# A minibinder for a Parabacteroides DUF4369 domain-containing protein

The target is a DUF4369 domain-containing protein from Parabacteroides.

Target sequence: MKRFYLFLSILFLTIFMSSCSNDPSNPSPEEGYSKLIIKAETKSANEPTEEIIFTGDDILWFNGTTKEIRFKDNYYQQNSISLYANIKFYLDDKYLFSTLTRVSDVNSQIFNSPVFYYSIIENKFFINDGYPDIAVLGSLTEIQKIRDENMQAIANEWDKFIGYMKKVNKYKE

Starting binder: DEVKRAFLRFYKDQRPRLKEIIEDLREQIAEEEEEVRENPTPEAIAKLAKSIDRLEFLEEHLAELEANIEELEEELA

Computed backbone of the complex, before any changes:
Amino acid sequence: MKRFYLFLSILFLTIFMSSCSNDPSNPSPEEGYSKLIIKAETKSANEPTEEIIFTGDDILWFNGTTKEIRFKDNYYQQNSISLYANIKFYLDDKYLFSTLTRVSDVNSQIFNSPVFYYSIIENKFFINDGYPDIAVLGSLTEIQKIRDENMQAIANEWDKFIGYMKKVNKYKE
Amino acid sequence: DEVKRAFLRFYKDQRPRLKEIIEDLREQIAEEEEEVRENPTPEAIAKLAKSIDRLEFLEEHLAELEANIEELEEELA
């Protein structure tokens, strides 16, 4: 049984101590059998476990221009996204990267690292390099530079995710 | 303060749109309630329950949005 080292209740604790470990490796877009799994740690303080919250099969598509991810059933429409502080992406049982989770229309914090968020108004989910969208912040170049650096830190793993979406014909532009 | 003003503008733009969504959902719930009264199938009951859960979700987030607007207005005053 795997140990979860991201074991913290948001209700009782300060900001997550984030430790992102990125292995620089070249993705292989030609892998014939790829299994994308997204896991989150439960909020239970007594026995935190990781659970699968969605898989590649739940996804209709990801749009690389708009950053929208569309699910077959709007899987997170019923407030499930607020149960988690972050989520982890795995491809073929190999950890790729993590994102924070947010419900976008009610949070005033700026995040300059990868985030999975739900827009209540648009009823849409996004995976983007930060929150809010840089256009909301007047396209400040200093903020965009920080976001670019954080994305560069996971570029190889992100490319594997994009390669998976292209391979299964679920990538749009 | 520039970033806070950007958030305040964004939230103030979202507030009336979220209120309209909530109002539309209340109307939808009224229609679904009538459907259940006339034909209480498991499918109709489940649809109504889902809509009520959605309304609770939206109302909670509207309250949080309004609190964030008030907080930002105080910080920028």
């Amino acid at each position: 049984m795997k140990r979860f080292y991201l074991f913290l209740s948001i209700l009782f604790l300060t900001i997550f101590m984030s430790s992102c470990s990125n292995d620089p490796s070249n993705p292989s877009p030609e892998e014939g059998y790829s299994k994308l799994i997204i896991k989150a740690e439960t909020k239970s303080a007594n026995e935190p476990t990781e659970e699968i919250i969605f898989t590649g099969d739940d996804i209709l598509w990801f749009n690389g221009t708009t950053k929208e991810i569309r699910f077959k059933d709007n899987y997170y429409q019923q407030n499930s996204i607020s149960l988690y502080a972050n989520i982890k992406f795995y491809l073929d049982d190999k950890y790729l990267f993590s994102t924070l989770t947010r419900v976008s229309d009610v949070n005033s914090q700026i995040f300059n690292s990868p985030v999975f968020y739900y827009s209540i108004i648009e009823n849409k989910f996004f995976i983007n390099d930060g929150y809010p969208d840089i256009a909301v912040l007047g396209s400040l170049t200093e903020i965009q530079k920080i976001r670019d650096e954080n994305m560069q830190a996971i570029a190889n793993e992100w490319d594997k995710f994009i390669g998976y979406m292209k391979k299964v014909n679920k990538y749009k532009e | 303060d520039e970033v806070k003003r950007a958030f305040l503008r964004f939230y103030k733009d979202q507030r009336p749109r979220l209120k309209e969504i909530i109002e539309d959902l209340r109307e939808q719930i009224a229609e679904e309630e009538e459907e259940v009264r006339e034909n209480p199938t498991p499918e109709a009951i489940a649809k109504l329950a889902k809509s009520i859960d959605r309304l609770e979700f939206l109302e909670e987030h509207l309250a949080e949005l309004e609190a964030n607007i008030e907080e930002l207005e105080e910080e920028l005053a």

All structures and changes in binding described here are computed predictions, and none comes from a laboratory measurement.

## Where the binder's helices meet the target's loops

Is complex formation favoured or disfavoured by swapping the binder's Ile21 to Met, His61 to Leu and Asn68 to Ile together? It is predicted to be disfavoured. In the starting design, Ile21 on the first helix rests against the target's Ile121. On the second helix, His61 lies against the target's Val103, Val106 and Ile120, and Asn68 hydrogen-bonds to the backbone of Val106. Isoleucine cannot make that side-chain bond, but the mutant's placement is too uncertain to read new contacts, and no single swap can be blamed. The starting design stays.

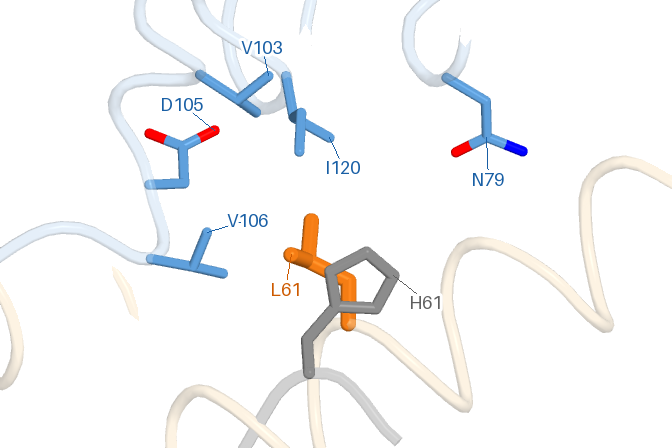
His61 to Leu, with the old side chain in gray, the new one in orange, and the target's Asn79, Val103, Asp105, Val106 and Ile120 in blue. Only one of the repeated predictions is pictured each time, with dashes for its possible hydrogen bonds; the text follows the consensus of the predictions, so the two can differ.

In which direction does Val3 to Ile, at the start of the binder's first helix, push binding? Nowhere, according to the prediction. Both side chains lie against the target's Ile110, so the extra carbon seems to add little to an existing hydrophobic contact. Elsewhere, the binder's Arg54 gains a hydrogen bond to the target's Gln78, with no evident benefit. Val3 is kept.

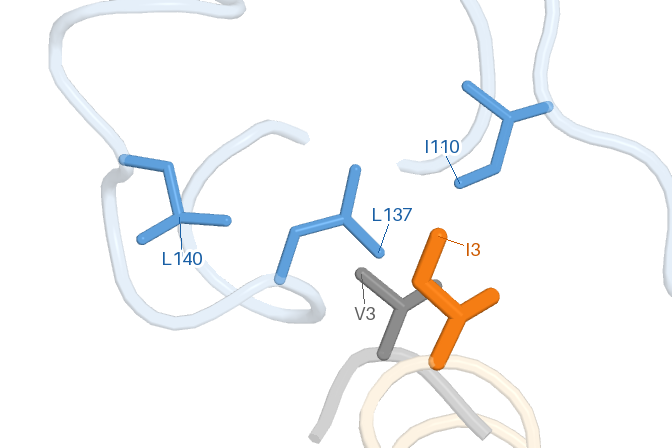
Val3 to Ile, shown with the target's Ile110, Leu137 and Leu140.

What consequence do the combined swaps Ala6 to Tyr, Gln14 to Asn and Lys50 to His have for the binder? Predicted binding becomes stronger. On the first helix, Ala6 only grazes the target's Val136 and Leu137, whereas the tyrosine settles against Pro132 and Val136. The shorter Asn14 keeps glutamine's contact with the target's Ile121. On the second helix, His50 meets the target's Tyr75, where lysine has no lasting partner.

The binder's Arg54, Phe57 and Leu58 also gain contacts with the target's Gln78, Ile81 and Ile120, respectively, while its Phe10 leaves Val136. The two new rings plausibly cover surface that was unused, though the credit cannot be divided among the swaps. All three are carried forward in the best design so far.

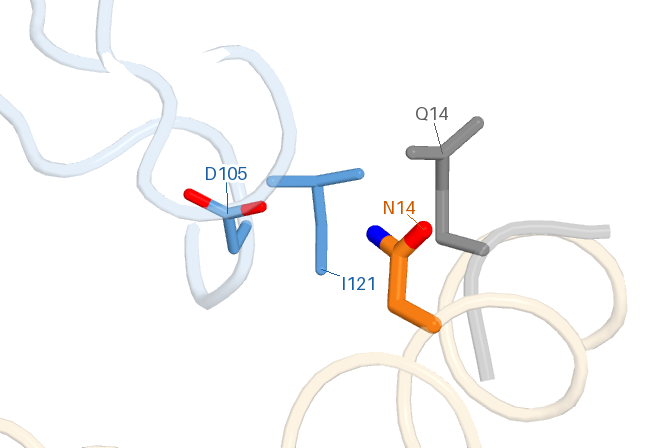
Gln14 to Asn, shown with the target's Asp105 and Ile121.

Is Asn68 to Lys, on the binder's second helix, likely to strengthen binding? No, it is probably neutral. The asparagine's hydrogen bond to the backbone of the target's Val106 gives way to simple packing against that residue. Either the bond is worth little or lysine's long carbon chain makes up for it. Asn68 remains.

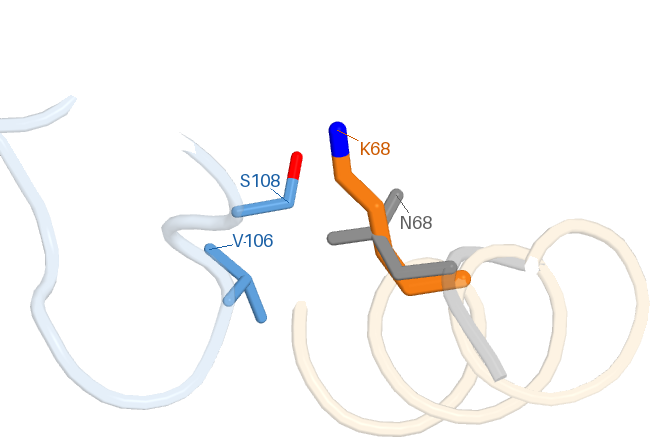
Asn68 to Lys, shown with the target's Val106 and Ser108.

## The middle of the second helix

Does the binder's His61 to Lys swap favour or disfavour the complex? The model favours it. Lysine keeps histidine's contacts with the target's Val103, Val106 and Ile120 and adds a hydrogen bond to Ser82, while the binder's Phe57 loses touch with the target's Gln78. A flexible chain may fit among these hydrophobic residues more easily than a rigid, polar ring, though this mutant alone cannot separate fit from hydrogen bonding. Lys61 joins the best design so far.

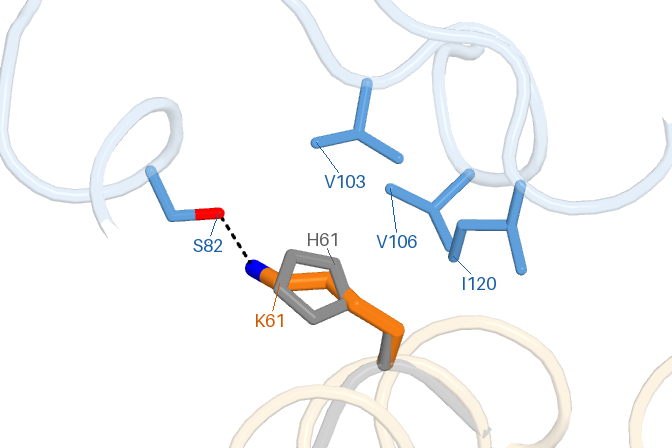
His61 to Lys, shown with the target's Ser82, Val103, Val106 and Ile120.

Which way does binding move when the binder takes Asp53 to Pro, Arg54 to Ile and Phe57 to Leu at once? Steeply downward, in the prediction. Before the swaps, Asp53 hydrogen-bonds to the target's Tyr75, and Arg54 brushes Gln78, Asn79, Tyr118 and Asn123. Phe57 is more deeply engaged, touching the target's Asn79, Ile81, Val103, Tyr118 and Ile120.

The model cannot place the mutant reliably, so any explanation rests on general chemistry. Proline tends to disrupt a helix, isoleucine lacks arginine's reach and charge, and leucine covers less surface than phenylalanine. Any or all of these could contribute, and none of the swaps is kept.

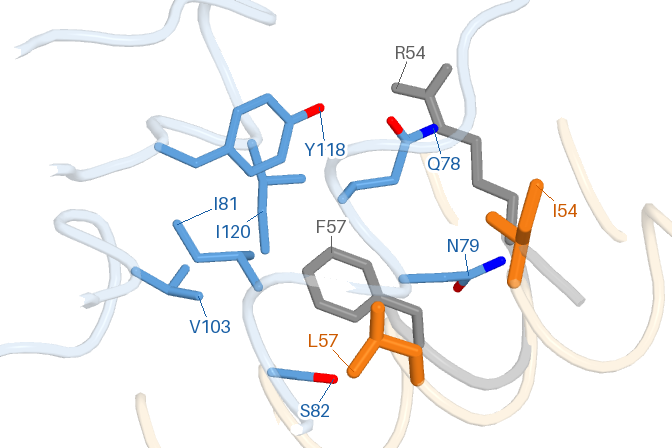
Phe57 to Leu and Arg54 to Ile, shown with the target's Gln78, Asn79, Ile81, Ser82, Val103, Tyr118 and Ile120.

What does the binder's Asp53 to Tyr swap do to binding? Essentially nothing, as modelled. Aspartate's hydrogen bond to the target's Tyr75 is replaced by a ring lying against Tyr75 and Asn79. This looks like an even trade, and it suggests that losing this bond does not by itself explain the preceding mutant's large drop. Asp53 stays.

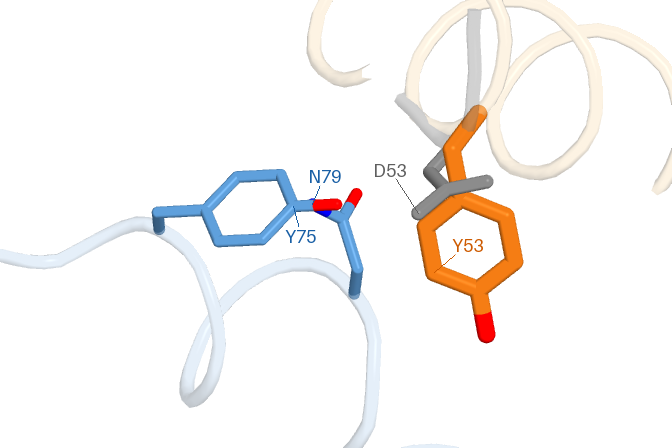
Asp53 to Tyr, shown with the target's Tyr75 and Asn79.

Is trimming the binder's Lys61 to Ala likely to strengthen binding? No, the predicted effect is about neutral. Alanine gives up the hydrogen bond to the target's Ser82 and the contact with Val103, and only skims Val106 and Ile120. The binder's Asp53 meanwhile gains packing against the target's Tyr75. Since alanine does about as well as lysine, the earlier gain may owe more to removing histidine than to bonding with Ser82. Lys61 is retained.

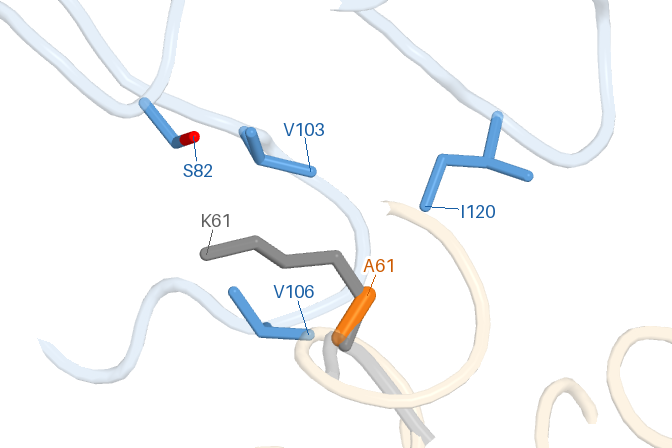
Lys61 to Ala, shown with the target's Ser82, Val103, Val106 and Ile120.

## The target's loops around Ser108 and Ile120

Is complex formation favoured or disfavoured by Phe7 to Lys on the binder's first helix? It is computed to be disfavoured. The phenylalanine ring lies against the target's Ser108, Gln109 and Pro132. Lysine hydrogen-bonds to the backbone of Ser108 and touches Ser108 and Ile110, but lets go of Gln109 and Pro132. Elsewhere, the binder's Leu65 gains the target's Val106, and its Phe10 loses Asp105. A new hydrogen bond apparently cannot replace a broad, nonpolar ring here, so Phe7 stays.

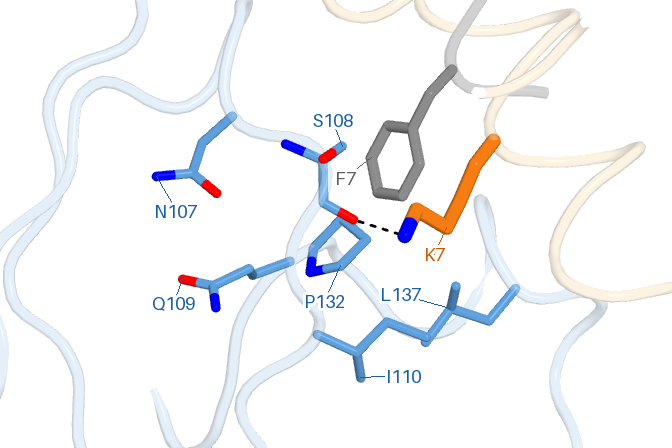
Phe7 to Lys, shown with the target's Asn107, Ser108, Gln109, Ile110, Pro132 and Leu137.

In which direction does Leu58 to His, on the binder's second helix, push binding? Sharply downward, the model predicts. Both residues touch the target's Ile120, but with histidine the binder shifts on the target. Its second helix loses the contacts of Phe57 with Asn79 and Glu64 with Val106, along with the bond from Lys61 to Ser82. Its first helix gains contacts, Tyr6 with the target's Leu137 and Gly138 and Phe7 with Ile110. A polar ring probably suits Ile120 poorly, and the rearrangement does not make up for it. Leu58 is kept.

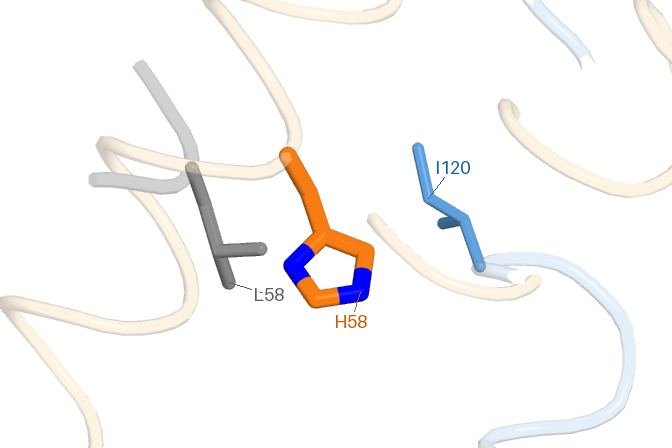
Leu58 to His, shown with the target's Ile120.

What consequence does Tyr11 to His, on the binder's first helix, have for binding? Predicted binding becomes much stronger. Tyrosine touches the target's loop from Asp105 through Ser108 and hydrogen-bonds to the backbone of Val106, Asn107 and Ser108. Histidine keeps only the packing on Val106 and Ser108 and the backbone bond to Asn107.

Although this position now does less, others do more. The binder's Asn14 gains a hydrogen bond to the backbone of the target's Asp105, Phe7 reaches Ile110, and Leu65 meets Val106 as Glu64 draws away from it. The smaller ring may let both helices seat better around the loop, though the contacts alone do not account for so large a gain. His11 enters the best design so far.

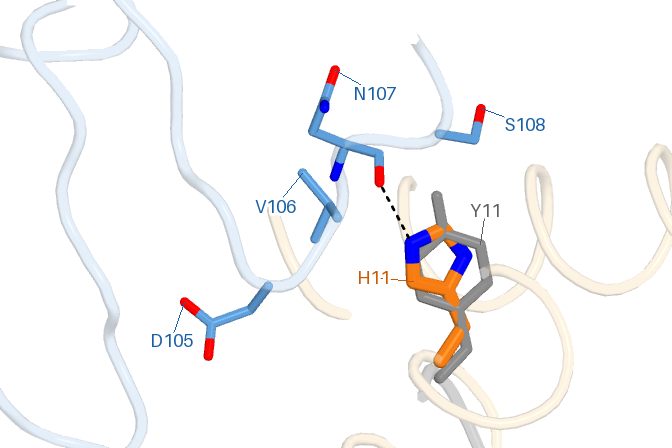
Tyr11 to His, shown with the target's Asp105, Val106, Asn107 and Ser108.

With His11 in place, is the binder's Val3 to Ile swap likely to strengthen binding? No, it is again predicted to be neutral. Isoleucine keeps the contact with the target's Ile110 and now reaches Leu137 too, and the binder's Glu64 returns to Val106. Valine seems to supply all the hydrophobic surface needed at this end of the helix, and it remains.

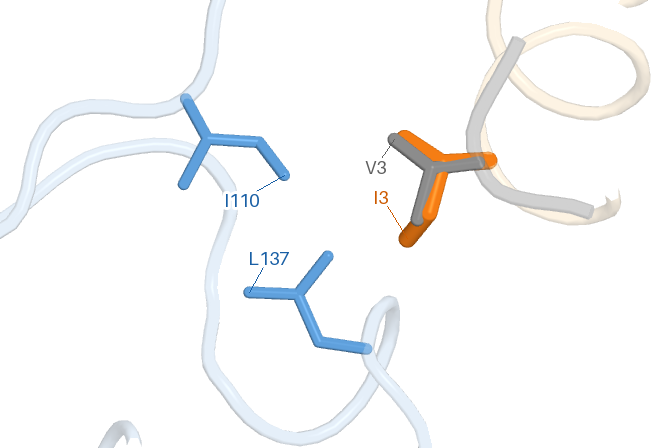
Val3 to Ile, shown with the target's Ile110 and Leu137.

## Along the length of both helices

Is the complex favoured or disfavoured by Glu64 to Asp on the binder's second helix? Neither, in the model. Glutamate only brushes the target's Val106, and the shorter aspartate has no persistent contact. The charge is preserved and there seems to be little packing to lose. Glu64 stays.

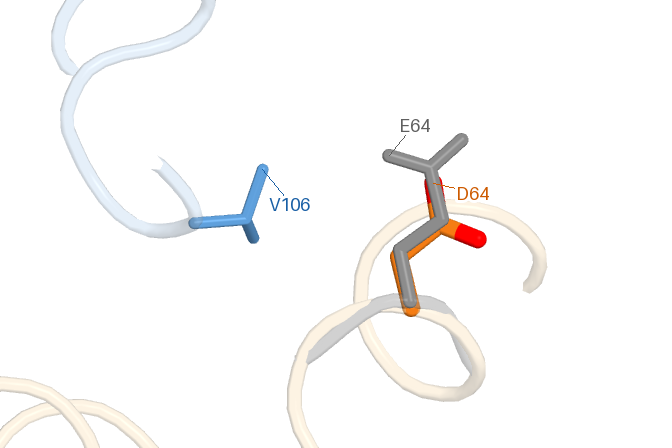
Glu64 to Asp, shown with the target's Val106.

Where does Glu74 to Ala, near the end of the binder's second helix, push binding? Predicted binding stays put. Neither side chain engages the target, and alanine sits comfortably in helices, which probably explains why the swap is tolerated. It is not carried forward.

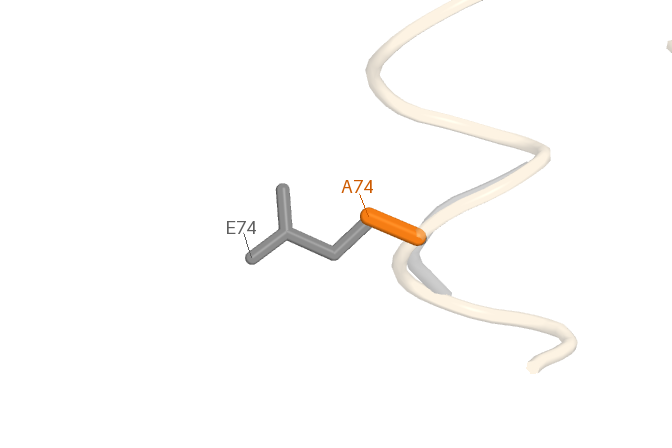
Glu74 to Ala, with no target residue near enough to be drawn.

What effect does Arg9 to Ala, on the binder's first helix, have on binding? No appreciable change is predicted. Although its neighbour Phe10 meets the target, position 9 makes no stable contact as either residue. Adjacent side chains point in different directions around a helix, so neighbours can have very different roles. Arg9 is retained.

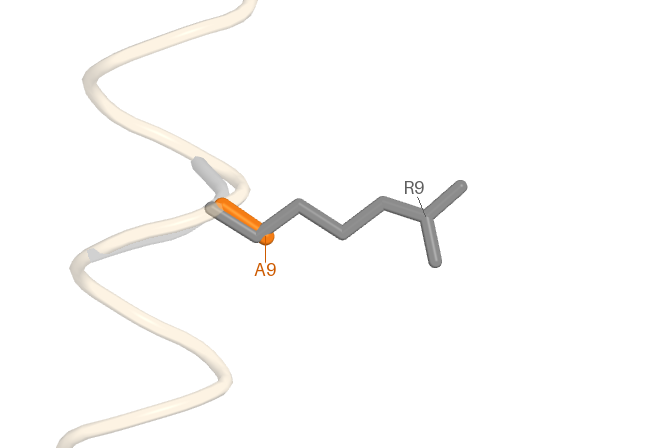
Arg9 to Ala, with no target residue near enough to be drawn.

Are the binder swaps Leu18 to Val, Ile21 to Val and Glu75 to Ala together likely to strengthen binding? No, they are expected to be neutral. The two first-helix positions exchange partners: 18 moves from the target's Ile120 to Ile121, and 21 from Ile121 to Ile120. Position 75 has no regular contact before or after, and the binder's Phe57 loses the target's Asn79. Both target isoleucines still have hydrophobic partners, which may be why the smaller side chains suffice. The best design so far is unchanged.

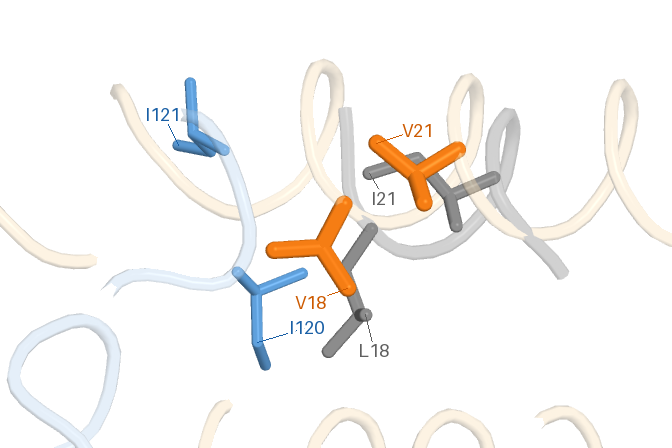
Leu18 to Val and Ile21 to Val, shown with the target's Ile120 and Ile121.

## The whole interface

The best design overall carries Ala6 to Tyr, Tyr11 to His, Gln14 to Asn, Lys50 to His and His61 to Lys. It is predicted to bind far better than the starting design, and its interface is modelled with confidence.

Final binder: DEVKRYFLRFHKDNRPRLKEIIEDLREQIAEEEEEVRENPTPEAIAKLAHSIDRLEFLEEKLAELEANIEELEEELA

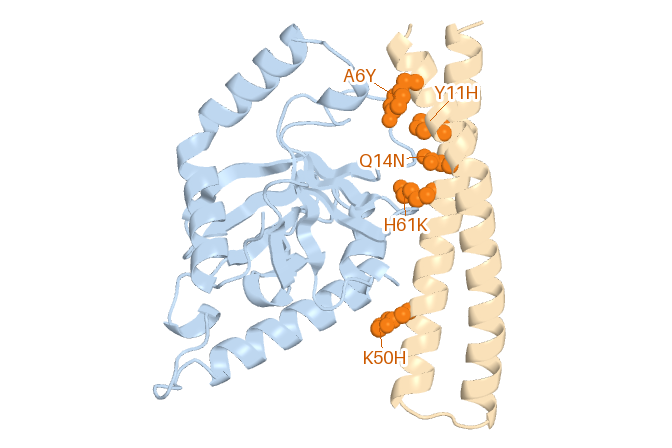
The final complex, with the target in pale blue, the binder in pale orange, and side chains that differ from the start as orange spheres.

The predictions favour a binder that fits closely around the target's loop from Asp105 to Ile110. Histidine is strongly preferred to tyrosine at binder position 11, where it bonds to the loop's backbone alongside Asn14. At position 7, phenylalanine, spanning that loop and Pro132, is preferred to lysine.

They also favour hydrophobic cover for the target's Ile120 and Ile121. Leu58 is the clearest case, while binder positions 18 and 21 tolerate a joint change to valine. Phe57 links Ile120 to the target's Ile81, Val103 and Tyr118 and looks worth keeping, although it is never changed alone. Likewise, Tyr6 against the target's Val136, His50 against its Tyr75, and Asn14 are supported only as a group. Position 61 does better with lysine than histidine, and alanine serves about as well as lysine.

The predictions argue against histidine at 58, lysine at 7, and both the combined swaps at 53, 54 and 57, which put proline in a helix, and those at 21, 61 and 68. They show little preference among the residues tried singly at 3, 9, 53, 64, 68 and 74. Overall, they favour side chains that suit the local shape and polarity, and an added hydrogen bond or contact is not enough by itself.